Tuning a nanobody against a coil containing protein from unclassified Zobellviridae

The binder covered a helical face of its target, a coil containing protein from unclassified Zobellviridae, along with a neighbouring strand and loops. This surface was rich in glutamates, with hydrophobic side chains and a lysine set among them.

Target sequence: MFSKDTNIIRGHSEREVERKVKEFIYVREESRDEEWEAHPEGVQYQPARLFGHKPWFCVVSRVKSDV

Starting nanobody (VHH): EVQLLESGGGEVQPGGSLRLSCAASGFTISDDYMSWYRQAPGKQREWVSTIKEDGSTKYAESVKGRFTISRDNAKNTLYLQMSSLRAEDTAVYYCATLLSLRIGGGGFRVKRYWGQGTLVTVKP

Predicted structure:
């Protein structure tokens, strides 16, 4: 991902990604006061390629703030 | 169906106290993080406090020592005890949580749920 308003959280299992996504969102709001949301498609599986080690992933995006 | 219903807002004098409640249904609050946020008129919504599954708590610097987050697991209800209230605490207060829900056909969806908010006004 090249956008600072989008991130991809990857892991070795579905539950690992779920945990990492929640942790990412809570840490960003606690330390940076940034609101993020997970993509509605949720935690997904991308088959490993020759060089991939973490086939599970979830996209997260920053919620824009209108001031 | 997941619902969060806030109550307990109202008008209060500076230095006063209020207790906000957030009745949750459709999930068990002790299984997830529960948070309070607030939004003052013309400002961005800001994080106030979080209680984690293990009962540990965190607070924004602006409310430390004055606000206490807690829950009653038997009533499935989140609380925010506010003390030493100041004019700058005037805001609509929201409770929120991130839930992991199963999607039909497998997988997990992580979604944030919000209450509708309760207004706290601290009179000058």
């Amino acid at each position: 991902m090249f956008s600072k308003d989008t991130n991809i959280i990857r892991g070795h299992s579905e539950r690992e990604v779920e945990r990492k996504v929640k942790e990412f969102i809570y840490v960003r709001e606690e330390s940076r006061d940034e609101e993020w949301e997970a993509h509605p498609e949720g935690v997904q599986y991308q088959p490993a390629r020759l060089f991939g080690h973490k086939p599970w992933f979830c996209v997260v995006s920053r919620v824009k703030s209108d001031v | 169906e997941v619902q969060l219903l806030e109550s307990g807002g109202g008008e209060v004098q500076p230095g006063g106290s209020l207790r906000l409640s957030c009745a949750a249904s459709g999930f068990t609050i002790s299984d997830d993080y529960m948070s309070w946020y607030r939004q003052a008129p013309g400002k961005q919504r800001e994080w106030v406090s979080t209680i984690k599954e293990d009962g540990s708590t965190k607070y924004a610097e602006s409310v430390k020592g004055r606000f206490t987050i807690s829950r009653d697991n038997a009533k499935n209800t989140l609380y925010l005890q506010m003390s030493s209230l100041r004019a700058e605490d005037t805001a609509v207060y929201y409770c929120a949580t991130l839930l992991s829900l199963r999607i039909g056909g497998g997988g997990f969806r992580v979604k944030r749920y919000w209450g509708q908010g309760t207004l706290v006004t601290v009179k000058p």

Every structure and effect described here was predicted, and none rests on a binding measurement.

In the starting model, the binder's CDR3 loop made much of the contact. Its L98 lay against target K22, I25 and Y26, its F108 paired backbones with target V43, and its R112 formed a salt bridge with target E29. The framework also took part, with Y37 hydrogen bonding to target E29 and R45 pairing with target E35. Each candidate added a mutation to the working design, meaning the best design up to that point.

The first candidate, L99T in CDR3, was predicted to weaken binding and was dropped. The leucine had only grazed target K22, yet with threonine the binder could not be placed reliably. So light a contact did not explain the loss; the leucine may have helped shape the loop.

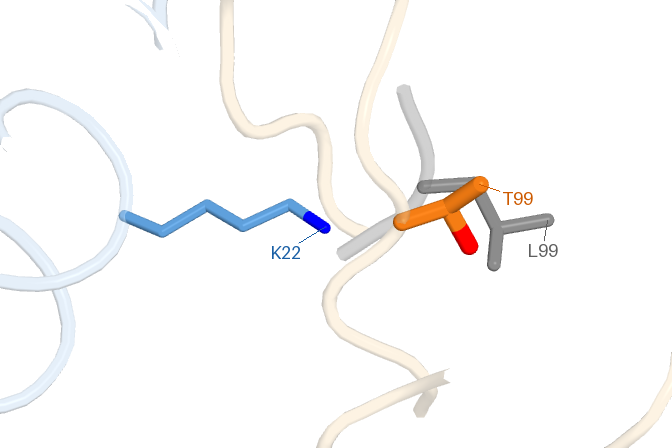
L99T near target K22, with the variant laid onto the earlier pose, the old side chain gray, the new one orange and the target residue blue. Throughout, dashed lines are the polar contacts of just the one model drawn; the text goes by what most predictions agree on, which may be fewer bonds.

Y33V, in CDR1, was predicted to improve binding and entered the working design. Both tyrosine and valine rested against target Y26, so no new partner accounted for the gain. Perhaps the smaller side chain fitted more easily beside the target's ring.

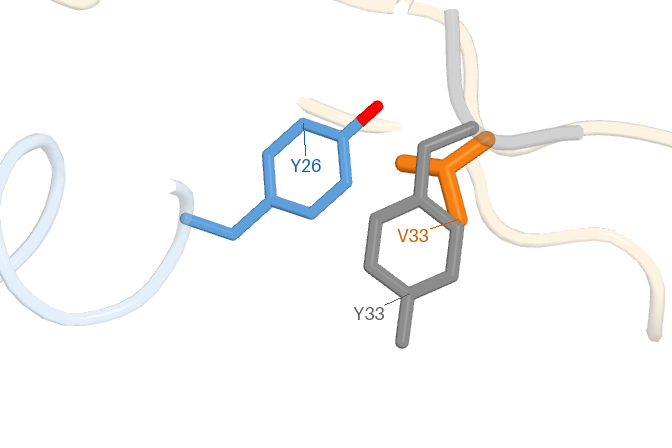
Y33V beside target Y26.

With S100Y in CDR3, predicted binding was far weaker, and serine stayed. It had hydrogen bonded to target E18 and K22 while sitting against E18, whereas the tyrosine variant had no dependable pose. Tyrosine also carries a hydroxyl, but on a bulky ring that probably could not reproduce this close fit.

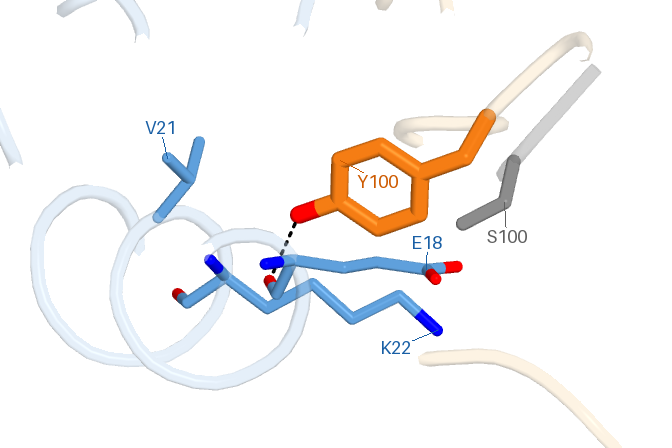
S100Y with target E18, V21 and K22.

The CDR2 mutation T50I was predicted to impair binding and was set aside. Threonine had brushed target E30, while isoleucine leaned on target Y26. The added packing brought no net benefit, possibly because a polar group better suited a spot near the glutamate.

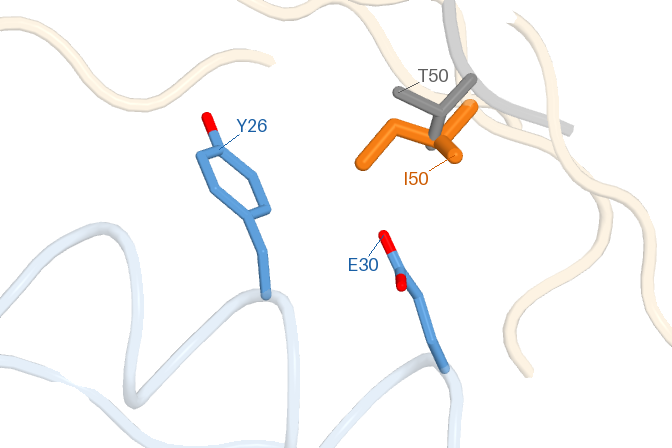
T50I with target Y26 and E30.

G106Y, in CDR3, left predicted binding about the same and was not kept. Glycine had scarcely reached target E14, and tyrosine found no lasting partner, so the added ring apparently contributed little to the interface.

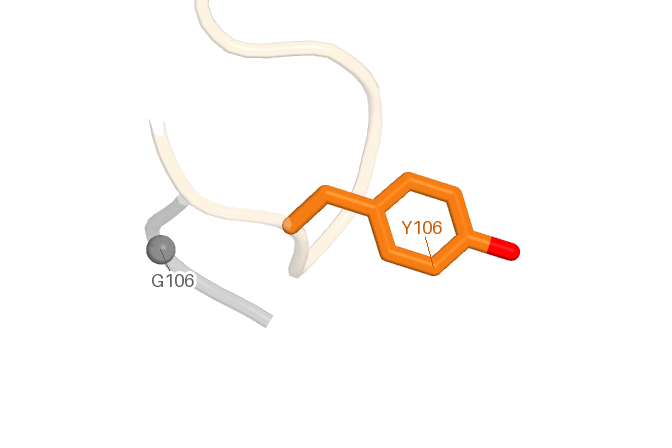
G106Y, with the old binder laid onto the new pose and no target residue near enough to draw.

V110I, also in CDR3, was predicted to stabilize the complex and was carried forward. In the working design, valine had contacted target V21 and K22. Isoleucine kept these partners and reached target E18, although binder S100 stopped packing against that residue. The extra carbon plausibly filled space along the helix, where even charged residues offer hydrocarbon stems to pack against.

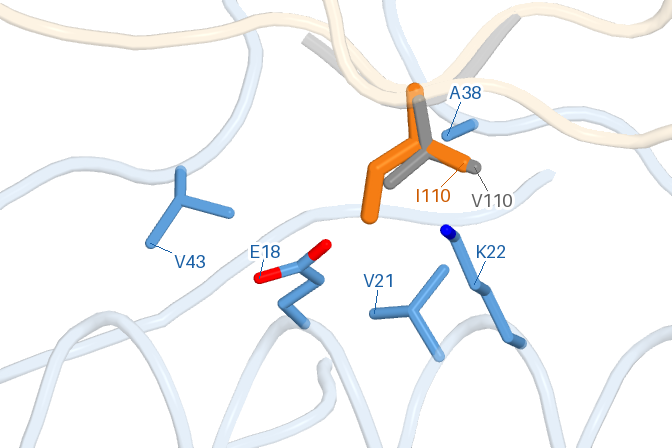
V110I among target E18, V21, K22, A38 and V43.

K58R in CDR2 made little difference to predicted binding, so lysine remained. Either residue formed a salt bridge with target E30, suggesting that the two positive groups were interchangeable here.

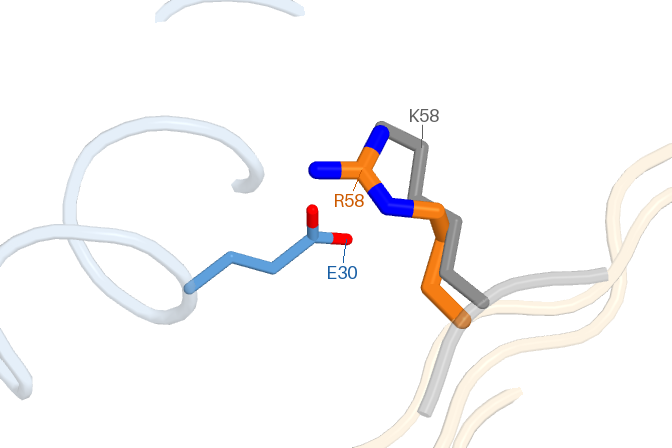
K58R beside target E30.

The CDR3 mutation R112Q was predicted to destabilize the complex severely and was rejected. Arginine had paired with target E29, and with glutamine the model settled on no trustworthy arrangement. Glutamine can hydrogen bond but is neutral, so the missing charge was a likely cause.

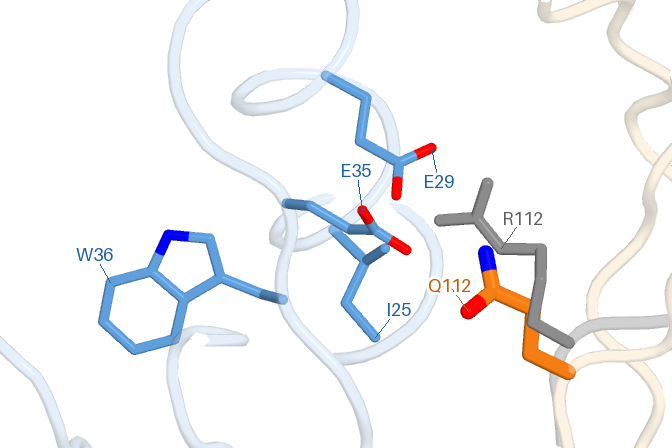
R112Q with target I25, E29, E35 and W36.

S100F, in CDR3, was predicted to weaken binding greatly and was discarded. Phenylalanine's side chain could not offer serine's hydrogen bonds to target E18 and K22, and the binder's placement became uncertain. Since rings with and without a hydroxyl both fared badly, bulk seemed to be the shared problem.

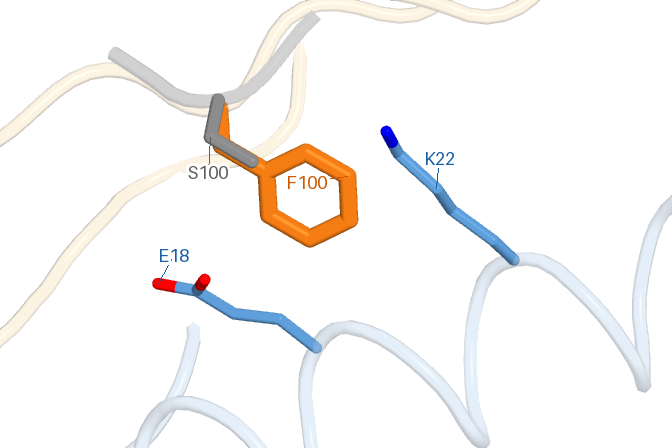
S100F with target E18 and K22.

After V33A in CDR1, predicted binding was essentially unchanged, and valine was retained. Alanine still touched target Y26, consistent with a small side chain being sufficient. Elsewhere, binder D32 gained a salt bridge to target K22, binder W47 a backbone hydrogen bond with target D33, and binder R112 a hydrogen bond to the backbone of target W36. These additions did not amount to a better design.

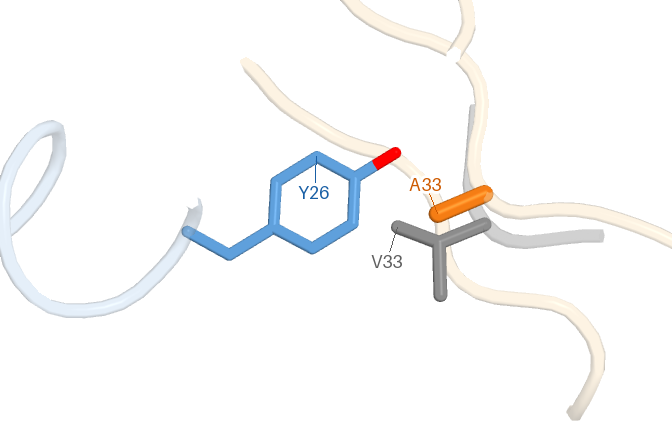
V33A beside target Y26.

R112Y in CDR3 was predicted to impair binding, so arginine stayed. Tyrosine traded the salt bridge to target E29 for packing against target I25, Y26 and E29. Around it, binder D32 and R45 gained salt bridges to target K22 and E29, respectively, and binder T50 hydrogen bonded to target E30. Meanwhile binder Y37 lost its hydrogen bond to target E29, and binder R109 its packing against target P40. The ring's contacts may have softened the loss compared with glutamine, without making up for the charge.

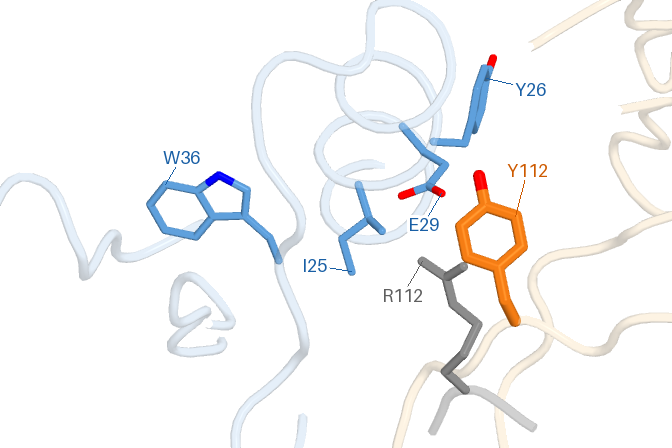
R112Y with target I25, Y26, E29 and W36.

Predicted binding was much weaker with S35E in CDR1, which was not adopted. Serine had made only glancing contact with target Y26, and the glutamate variant yielded no convincing complex. A longer, negative side chain may have been crowded there, or repelled by target E29 and E30.

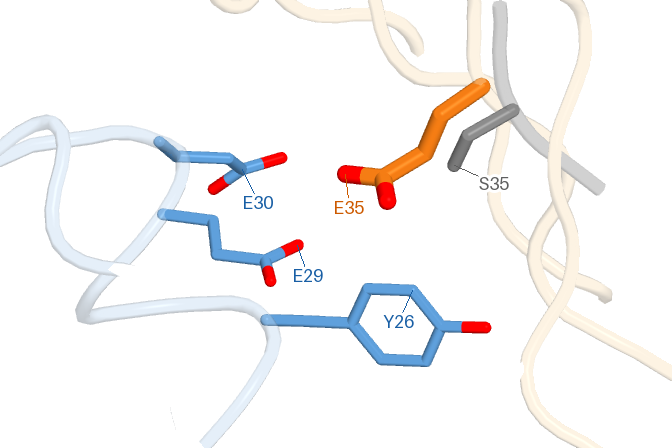
S35E with target Y26, E29 and E30.

I110Y, in CDR3, was predicted to destabilize the complex sharply, and isoleucine was kept. It had nestled against target E18, V21 and K22, whereas tyrosine left the binding pose unresolved. A site that had accepted one more carbon probably lacked room for a rigid ring with a polar tip.

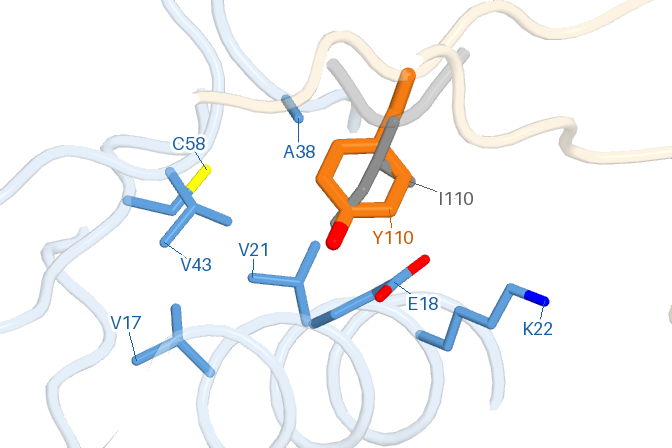
I110Y among target V17, E18, V21, K22, A38, V43 and C58.

The CDR3 mutation G107N was predicted to strengthen binding and joined the working design. Glycine had only skimmed target V43, while asparagine hydrogen bonded to the backbone of target E41. An amide is well suited to pairing with exposed backbone, and this bond may have helped fasten CDR3 to the target's loop.

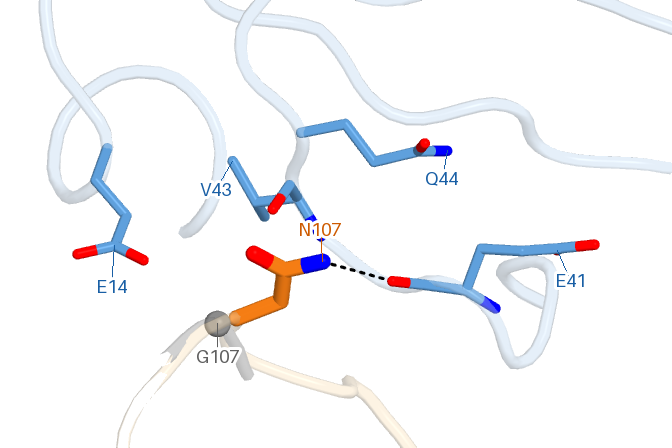
G107N with target E14, E41, V43 and Q44.

K52Y in CDR2 had no clear effect on predicted binding and was left out. Lysine had lacked a consistent target contact, and tyrosine hydrogen bonded to target E30. That bond may have been offset by giving up a positive charge near an acidic surface.

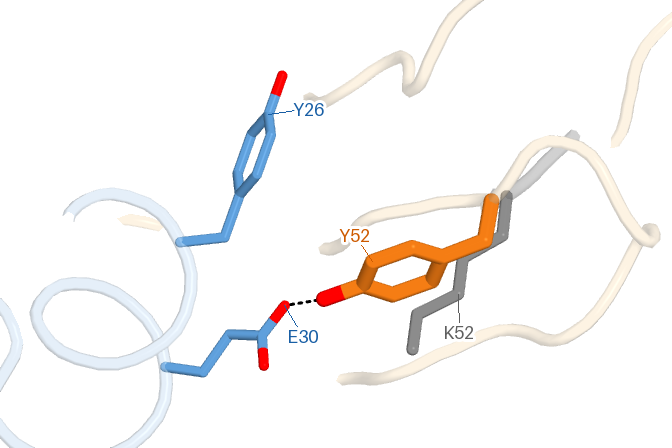
K52Y with target Y26 and E30.

With F108L in CDR3, predicted binding was stronger, and this candidate became the working design. Leucine gave up phenylalanine's contact with target R15 but preserved the packing against target E14, E18 and V43, as well as the backbone pairing with V43. Next door, binder R109 gained a hydrogen bond to the backbone of target P40. The smaller side chain possibly let the loop settle more comfortably.

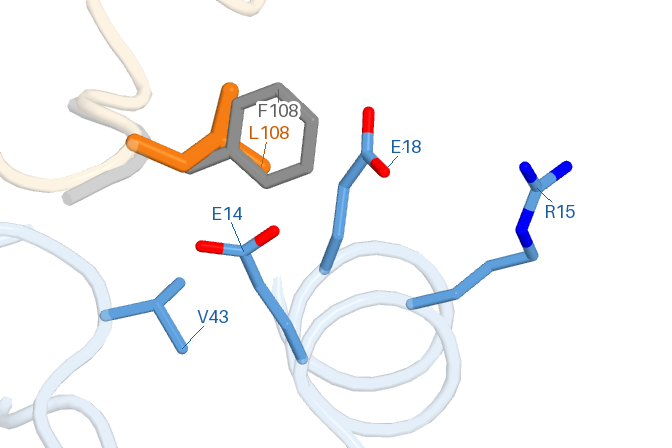
F108L with target E14, R15, E18 and V43.

K52Y was then tried in CDR2 of this updated design, where predicted binding held about level, so lysine remained. Unlike lysine, which had no steady partner, tyrosine both hydrogen bonded to and lay against target E30. Binder W47 and R112 also gained backbone-mediated hydrogen bonds with target D33 and W36, respectively. The contacts did not explain why no improvement followed.

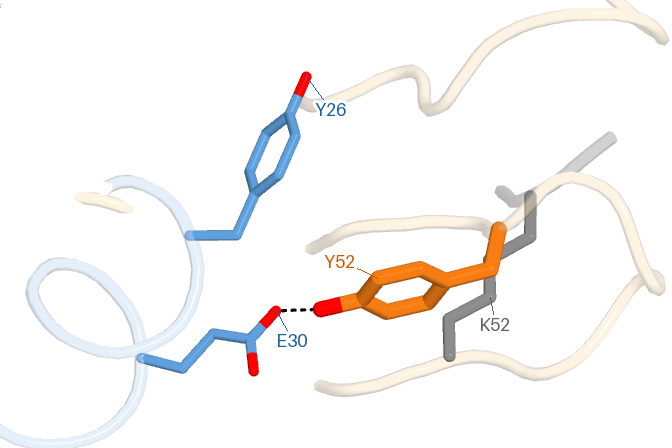
K52Y near target Y26 and E30.

The best design overall combined Y33V, G107N, F108L and V110I. Its predicted binding was far stronger than that of the starting nanobody, and its interface was modelled with confidence.

Final sequence: EVQLLESGGGEVQPGGSLRLSCAASGFTISDDVMSWYRQAPGKQREWVSTIKEDGSTKYAESVKGRFTISRDNAKNTLYLQMSSLRAEDTAVYYCATLLSLRIGGGNLRIKRYWGQGTLVTVKP

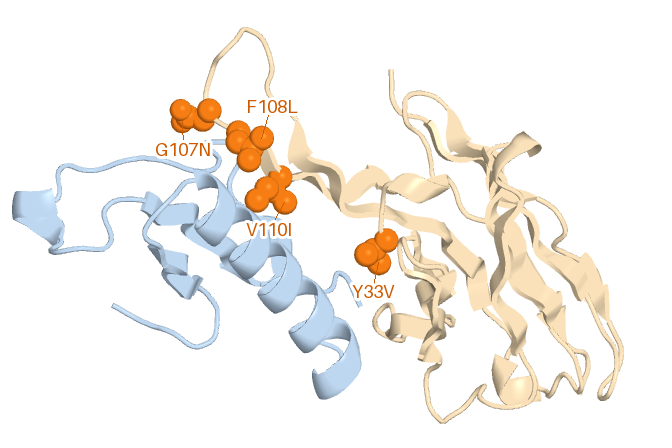
The whole final complex, with the target pale blue, the binder pale orange and the side chains that differ from the start as orange spheres.

For this target, the predictions favored a CDR3 fitted closely to the helix and the nearby loop. Medium-sized aliphatic side chains supplied much of the packing: binder L98 against target K22, I25 and Y26, binder L108 against target E14, E18 and V43, and binder I110 against target E18, V21 and K22. Compact polar residues supplied hydrogen bonds, from binder S100 to target E18 and K22 and from binder N107 to the backbone of target E41. In CDR1, valine or alanine at position 33 suited target Y26.

The predictions also favored keeping a positive charge opposite target E29, provided by binder R112. Lysine or arginine served equally at binder position 58 opposite target E30, while binder R45 and R102, neither of which was varied, paired with target E35 and E14. The binder changes they disfavored most were aromatic rings at 100, tyrosine at 110, glutamine at 112 and glutamate at 35, followed by tyrosine at 112, threonine at 99 and isoleucine at 50.